Side-chain swaps in a nanobody designed against YolD

The target is the SPbeta prophage-derived uncharacterized protein YolD from Bacillus subtilis.

Target sequence: MLRDRGTIKWTSMMLPEHLTQLKQDLIDVSKIEKPSLDDQQIEEMDILVSEALEFNKELQFKLFHNGFVENVTGRVHYINFEQQKLHVKDQNDNTVYINMNNIIGVTYND

Starting nanobody, numbered sequentially along the chain: EVQLVESGGGVVQPGRSLRLSCAASGFSGILYLIHWVRQAPGKGLEWIGWISSSGTTGYNPSLKSLVTISRDDSTNTLYLQMNSLRAEDTAIYYCARSLLLRGPGDFDYWGKGTLVTVSS

A model of the two together, with the target as the first chain:
Amino acid sequence: MLRDRGTIKWTSMMLPEHLTQLKQDLIDVSKIEKPSLDDQQIEEMDILVSEALEFNKELQFKLFHNGFVENVTGRVHYINFEQQKLHVKDQNDNTVYINMNNIIGVTYND
Amino acid sequence: EVQLVESGGGVVQPGRSLRLSCAASGFSGILYLIHWVRQAPGKGLEWIGWISSSGTTGYNPSLKSLVTISRDDSTNTLYLQMNSLRAEDTAIYYCARSLLLRGPGDFDYWGKGTLVTVSS
């Protein structure tokens, strides 16, 4: 098993474009595939949204978008069935539009 | 259990109207659509339209002027009103559910269908 690599000219290997490529490689490796959801998870999330809408409760949404997971916290104030979006008011009273397809998790925000 | 049961099919003359029913039961949640879909003899499935839990609707643009989808919340029954029927509307008509959290066009429950024959 060979262990030794870095030999040589070495300091010239610290070019800005090499660092940019390394950064991009790490970003590419960190992407994840969209988690699959079973029927029970889908039903539980629907019930949570339904309850939160009825009782004006705050939810945390876990969203999968373009290979990344992000969280949105807020209250659902409208369901747009035609566009398949939830209209959510966040803690700053801004409206966030969530594609229902992107939702991979929902919990109450205690 | 989720159940969808269509009724109201039969033989009708061209130019007449017909209303189909879909009795729905066993649903939980609100993020769903109920669709009307039809299959003419020897052809594939054609999407007609959907109705949401809140009563909003969406239609196939080529059929929009000929059909109306509605619901009776008290009986949880969905209706497809079809007007100015033509021979090409002869088909088996289905109602089917999709879950919005799973994605459009993924139907998890289907009714058994009701046959509409438009014939003189």
């Amino acid at each position: 098993m060979l262990r030794d690599r870095g030999t040589i000219k070495w300091t010239s290997m610290m070019l800005p474009e090499h660092l940019t490529q390394l950064k991009q490689d790490l970003i590419d490796v960190s992407k994840i595939e969209k988690p699959s959801l079973d029927d029970q998870q889908i039903e539980e999330m629907d019930i949570l949204v339904s309850e939160a809408l009825e009782f004006n409760k705050e939810l945390q949404f876990k969203l999968f978008h373009n290979g990344f997971v992000e969280n949105v916290t807020g209250r659902v104030h409208y369901i747009n069935f035609e566009q398949q979006k939830l209209h959510v008011k966040d803690q700053n009273d801004n409206t966030v539009y969530i594609n229902m397809n992107n939702i991979i998790g929902v919990t109450y925000n205690d | 259990e989720v159940q969808l049961v269509e009724s109201g099919g039969g033989v009708v003359q061209p130019g007449r109207s017909l209303r189909l029913s879909c009795a729905a039961s066993g649903f939980s949640g609100i993020l769903y659509l109920i669709h009307w879909v039809r299959q003419a003899p020897g052809k594939g499935l054609e999407w007609i339209g959907w109705i949401s839990s809140s009563g909003t609707t969406g239609y196939n643009p080529s059929l929009k002027s000929l059909v109306t989808i509605s619901r009776d919340d008290s009986t949880n029954t969905l209706y497809l009103q079809m007007n100015s029927l033509r021979a090409e509307d002869t088909a088996i008509y289905y109602c089917a559910r999709s879950l919005l959290l799973r994605g459009p066009g993924d139907f998890d429950y289907w009714g058994k269908g009701t046959l509409v024959t438009v014939s003189s």

All structures and outcomes described here are computed predictions, and none has been measured.

The first variant is Ser28→Thr/Leu99→Arg. In the starting binder, Ser28 of CDR1 hydrogen-bonds to target Glu43, and Leu99 of CDR3 rests against target Ile42. The variant ranks far better and becomes the best design so far. Both contacts survive, while Thr28 also reaches target Ile47 and Arg99 forms a salt bridge with target Asp46, in a shifted pose. Threonine's extra methyl group plausibly improves the fit against this helix, though the paired swaps leave the credit unassigned.

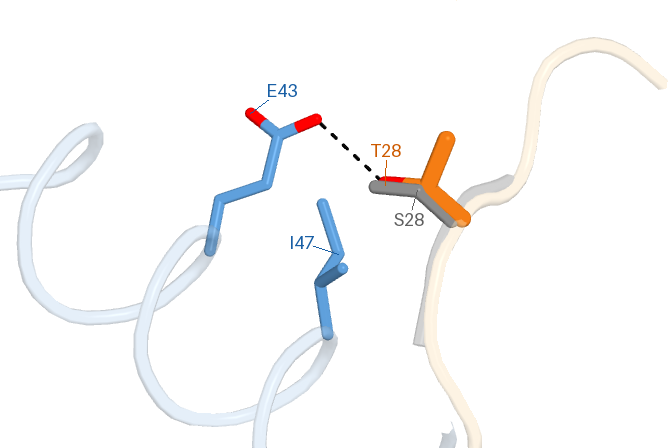
Ser28→Thr beside target Glu43 and Ile47, with the old binder overlaid on the new pose, the old side chain gray, the new one orange and target residues blue. Each close-up shows one of several predicted models, with close polar atoms joined by dashes; the text counts only contacts that most of the models share.

On that background comes Thr28→Ile/Leu31→Asn/Ser54→Met. Thr28 meets target Glu43 and Ile47, and Ser54 of CDR2 grazes target Phe81. Leu31 of CDR1 lies among target Asp46, Val49, Ile79 and Met100, its backbone bonded to Asp46. This variant falls far behind in the prediction, with no reliable placement of the binder. A polar asparagine in largely hydrophobic surroundings is one likely cause, and the missing threonine hydroxyl another.

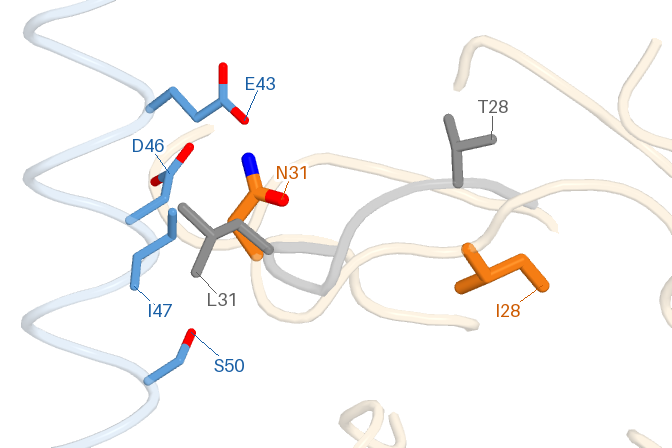
Leu31→Asn and Thr28→Ile in overlay, with target Glu43, Asp46, Ile47 and Ser50.

Ser54→Asp/Arg99→Asn/Leu101→Phe alters the serine near target Phe81, the arginine paired with target Asp46, and a CDR3 leucine nestled among target Ile42, Met45, Asp46, Met100 and Ile103. It ranks far worse. Asp54 meets Phe81, Asn99 hydrogen-bonds to Asp46 and Phe101 keeps the leucine's partners, but the pose shifts and binder Thr28 loses its contacts. The larger ring may fit only by displacing the binder.

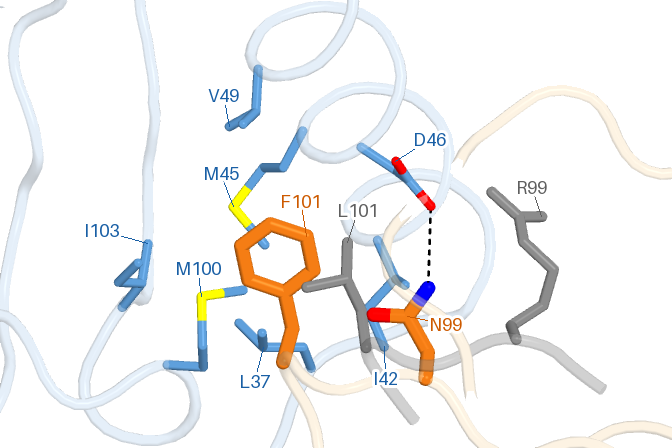
Leu101→Phe and Arg99→Asn among target Ile42, Met45, Asp46, Met100 and Ile103.

In CDR2, Ser52→Val/Thr56→Ile replaces a serine lying against target Phe81 and a threonine that only brushes it. The pair comes out far behind. The binder adopts a different pose, with Val52 against target Leu53 and Glu54 and Ile56 faintly touching them. Branched, hydrophobic side chains may fit poorly beside Phe81.

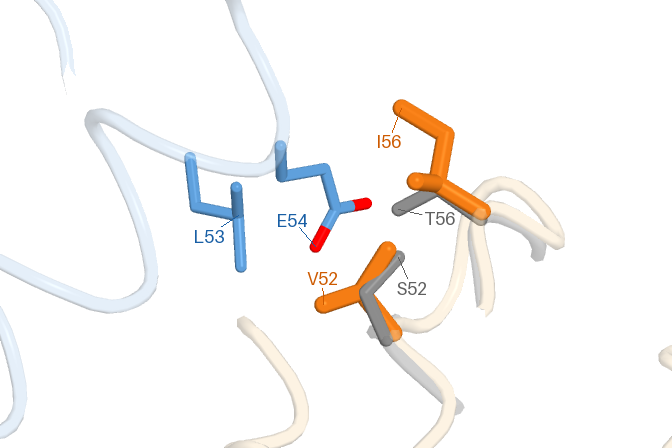
Ser52→Val/Thr56→Ile in overlay, with target Leu53 and Glu54.

Tyr32→Val/Gly105→His/Tyr109→Leu involves little direct contact: Tyr32 of CDR1 skims target Phe81, and the two CDR3 residues have no lasting partner on YolD. The result ranks far worse, and the prediction yields no dependable pose. The contacts do not explain this, although these residues might support the shape of the loops.

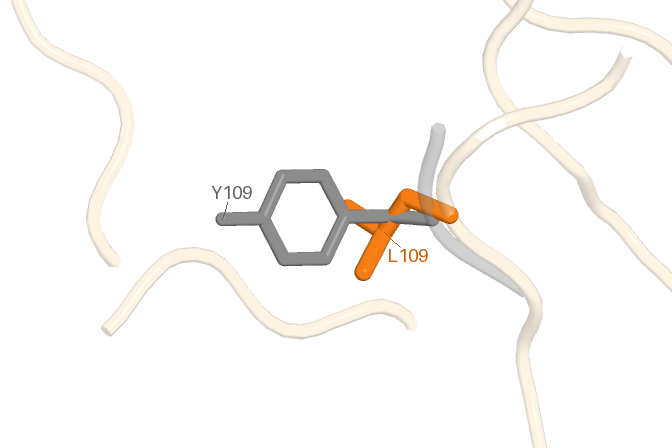
Tyr109→Leu in overlay, with no target residue near enough to draw.

Trp50→Glu removes a CDR2 ring that leans on target Phe81 and Glu82. This swap puts the design far behind in the prediction. Glu50 instead hydrogen-bonds to target Ser12 and pairs with target Lys23, while binder Leu33 loses Phe81. A carboxylate probably suits the original site badly, offering little surface to Phe81 and repelling Glu82.

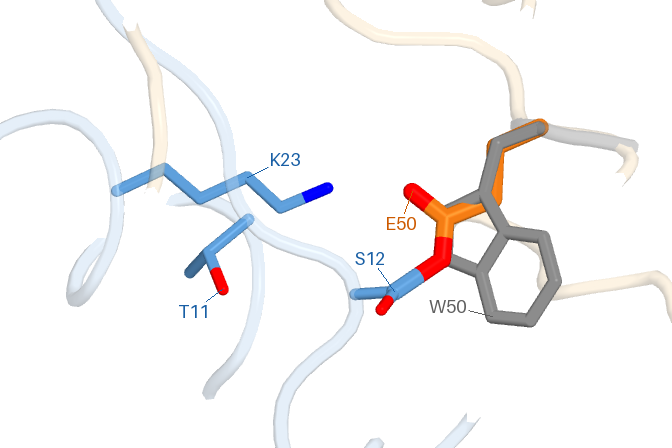
Trp50→Glu in overlay, with target Thr11, Ser12 and Lys23.

Tyr32→Val/Arg102→His changes the tyrosine near target Phe81 and a CDR3 arginine that forms a salt bridge with target Asp39 and bonds to the backbone of target Leu37. The variant ranks worse. His102 hydrogen-bonds to the target backbone at Pro35, Leu37, Met100 and Ile103, but the pose shifts and binder Thr28 disengages. The new bonds apparently fail to repay what is lost, though Val32 may share the blame.

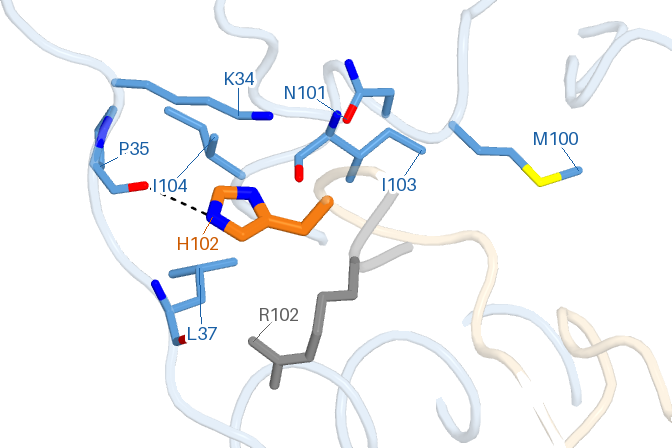
Arg102→His with target Lys34, Pro35, Leu37, Met100, Ile103 and Ile104.

Ser52→Tyr enlarges the small CDR2 residue that abuts target Phe81. It comes out far behind. Tyr52 bonds to the backbone of Phe81 and lies against that residue and target Glu82, but binder Leu33 and Trp50 both lose Phe81. The added ring seems to crowd out neighbours that already cover this loop.

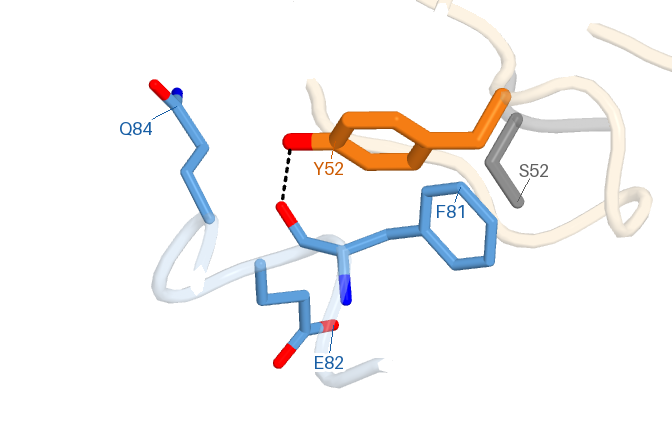
Ser52→Tyr with target Phe81, Glu82 and Gln84.

Asp106→Glu lengthens a CDR3 residue with no persistent target contact. The ranking is essentially unchanged, and the swap is not kept. Glu106 likewise finds no partner, which probably explains the indifference. Elsewhere, contacts appear with target Met13 and Met14, and binder Arg99 loses its salt bridge.

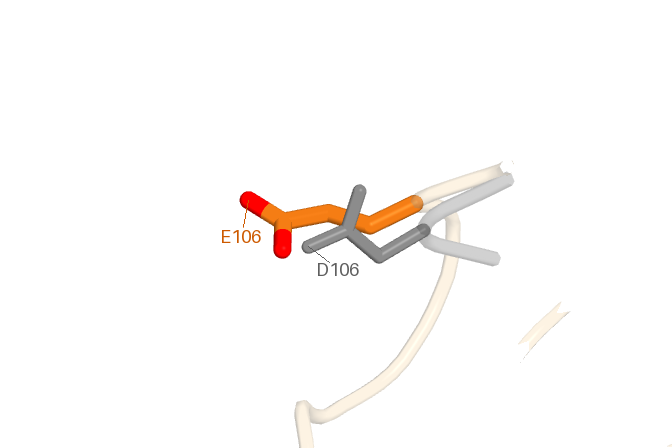
Asp106→Glu in overlay, with no target residue within drawing range.

Gly29→Lys/Gly105→Asn replaces a CDR1 glycine that lightly touches target Asp46 and Ile47 and a CDR3 glycine without a steady partner. The design ranks far worse. Lys29 lies against target Glu43 and Asp46, but binder Thr28 loses its contacts and binder Ile30 leaves target Ile79. Despite the complementary charge, the loops may need glycine's small size or flexibility at one or both positions.

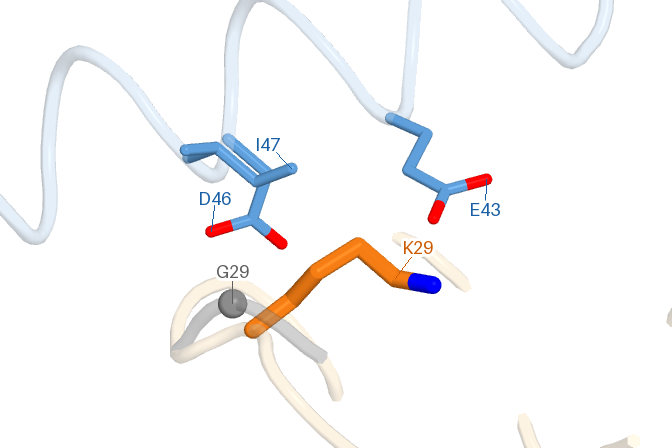
Gly29→Lys with target Glu43, Asp46 and Ile47.

Ser52→Ala/Leu100→Gln/Arg102→Asp changes the serine on target Phe81, a CDR3 leucine touching target Phe81, Gln84 and Met100, and the arginine holding target Leu37 and Asp39. The prediction places it far behind. In a shifted pose, Ala52 retains Phe81, Gln100 keeps only Met100, and Asp102 meets target Ile42 without a salt bridge. Reduced hydrophobic cover and a negative charge near Asp39 could both contribute.

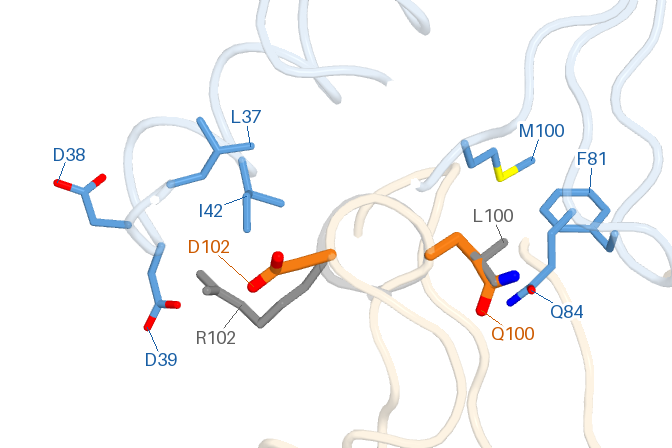
Leu100→Gln and Arg102→Asp with target Asp39, Ile42, Phe81, Gln84 and Met100.

Thr28→Gly deletes the side chain that engages target Glu43 and Ile47. It ranks worse. Gly28 merely grazes target Asp46, and binder Trp50 loses target Phe81. This isolated swap suggests that threonine's hydroxyl and methyl groups help seat CDR1 on the helix.

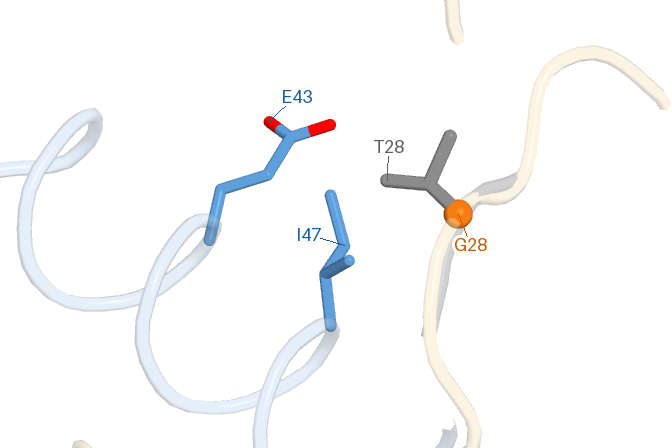
Thr28→Gly with target Glu43 and Ile47.

Gly103→Pro alters a CDR3 residue at the edge of target Asn101. The variant comes out slightly ahead and becomes the best design so far. Pro103 still only brushes Asn101, but neighbouring binder Arg102 now rests on target Ile42. Proline restricts the backbone, so it may steady a useful loop shape.

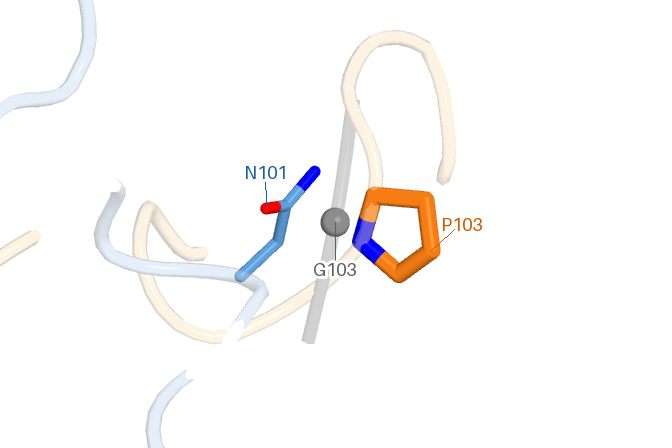
Gly103→Pro beside target Asn101.

With Pro103 carried forward, Thr28→Lys/Leu31→Lys replaces the threonine on target Glu43 and Ile47 and the leucine among target Asp46, Val49, Ile79 and Met100. It ranks far worse, and no trustworthy pose emerges. Although the helix is acidic, burying a charge in the leucine's place is likely costly, as is giving up the threonine.

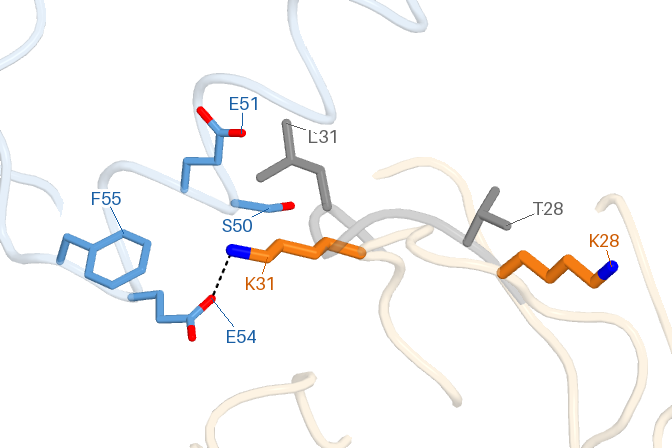
Thr28→Lys/Leu31→Lys in overlay, with target Ser50, Glu51, Glu54 and Phe55.

Thr28→Leu/Leu101→Val/Arg102→Glu changes the same threonine, the leucine in the patch around target Met45 and Ile103, and the arginine on target Leu37, Asp39 and Ile42. The combination ends far behind in the prediction, with the binder's position uncertain. A lost hydroxyl, a shorter hydrophobic side chain and a reversed charge are all plausible causes that cannot be separated here.

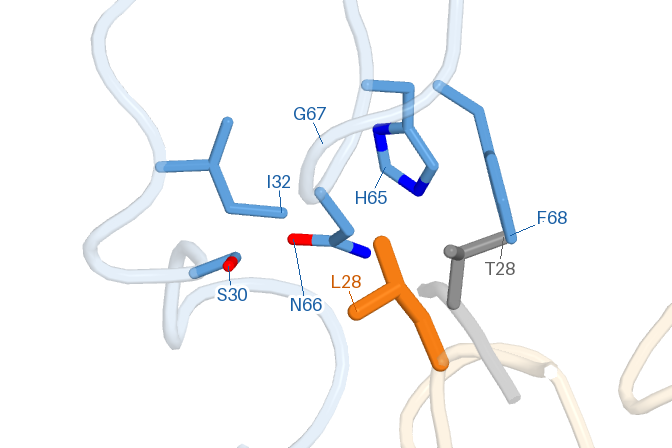
Thr28→Leu in overlay, with target Ser30, Ile32, His65 and Phe68.

Arg99→Tyr exchanges the residue that lies on target Ile42 and pairs with target Asp46. The variant ranks far worse. Tyr99 touches both and hydrogen-bonds to Asp46, while binder Leu100 gains a backbone bond to target Asn101. These contacts do not account for so large a drop, though the long, rigid side chain may be awkward here.

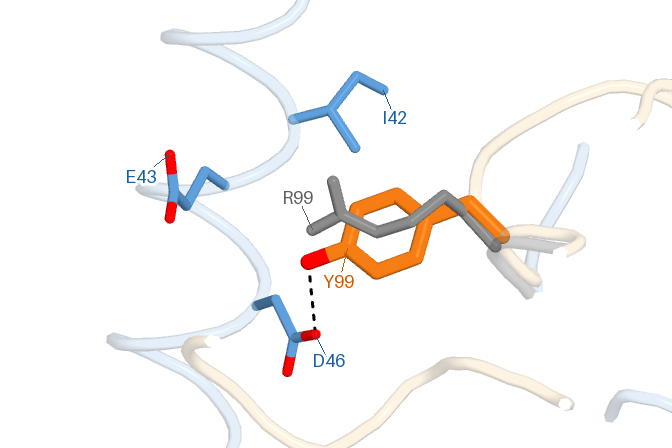
Arg99→Tyr with target Ile42, Glu43 and Asp46.

Arg99→Ala trims that same partner of target Ile42 and Asp46 to a methyl group. It comes out about level and is not adopted. Ala99 scarcely reaches Ile42, and the salt bridge is gone. That bridge therefore seems dispensable, and the first variant's gain may owe more to Thr28 or to the removal of Leu99.

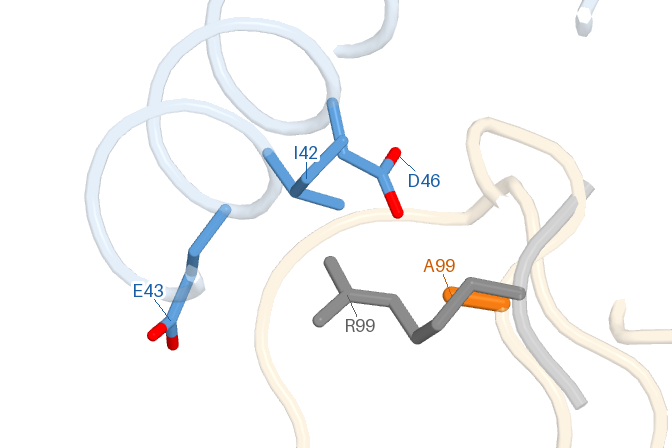
Arg99→Ala with target Ile42, Glu43 and Asp46.

Ser54→Met/Arg99→His/Leu100→Tyr replaces the serine grazing target Phe81, the arginine on target Ile42 and Asp46, and the leucine on target Phe81, Gln84 and Met100. It ranks slightly better, and all three swaps are kept. Met54 settles against Phe81, His99 hydrogen-bonds to Asp46, and Tyr100 retains the leucine's partners while bonding to the Phe81 backbone. As the pose shifts, binder Pro104 reaches target Asn101, but binder Leu101 loses Asp46 and Met100, and binder Arg102 releases target Leu37. Fuller cover of Phe81 may narrowly outweigh these losses, though no single swap can be credited.

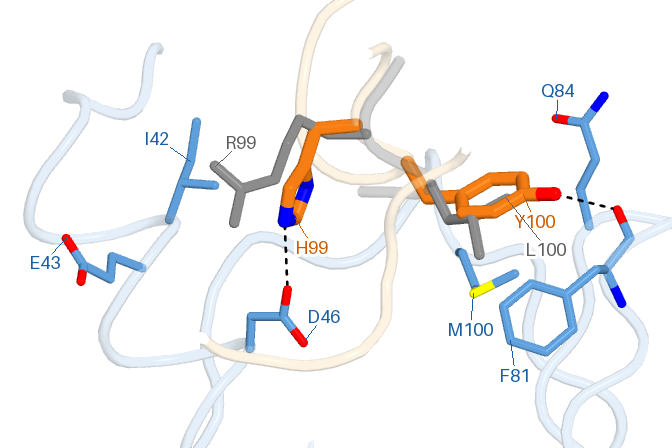
Leu100→Tyr and Arg99→His with target Ile42, Asp46, Phe81, Gln84 and Met100.

The best design overall thus carries Ser28→Thr/Ser54→Met/Leu99→His/Leu100→Tyr/Gly103→Pro. It ranks far better than the starting nanobody, and its interface is predicted with confidence.

Final sequence: EVQLVESGGGVVQPGRSLRLSCAASGFTGILYLIHWVRQAPGKGLEWIGWISSMGTTGYNPSLKSLVTISRDDSTNTLYLQMNSLRAEDTAIYYCARSHYLRPPGDFDYWGKGTLVTVSS

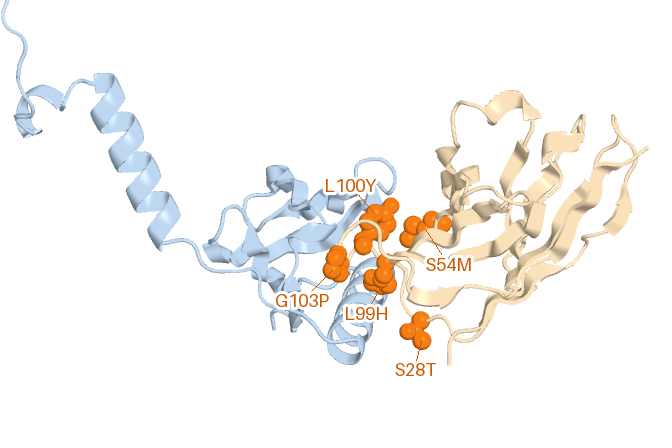
The whole final complex, with the target pale blue, the binder pale orange and side chains that differ from the start as orange spheres.

The predictions favor a binder that holds both YolD's acidic helix around Asp46 and its Phe81 loop, filling the hydrophobic surface between them. Along the helix, they favor a small, hydrogen-bonding threonine at binder position 28, backbone bonds from Ile30 and Leu31 to target Asp46, leucines at 31 and 101, and a positive Arg102 facing target Asp39, although the evidence for 31, 101 and 102 comes from combined swaps. Around target Phe81, they favor the binder's aromatic Trp50 alongside Leu33, a small Ser52 and a large, mostly hydrophobic residue at 100, with methionine accommodated at 54. Binder position 99 accepts arginine, alanine or, in combination, histidine, and proline at 103 helps slightly.

The predictions disfavor glutamate at binder position 50, tyrosine at 52 or 99, and glycine at 28. Combinations that make 31 polar, make 102 acidic or replace the glycines at 29 and 105 also fall far behind. New contacts seldom compensate when they pull binder Thr28 off the helix or displace the residues covering target Phe81.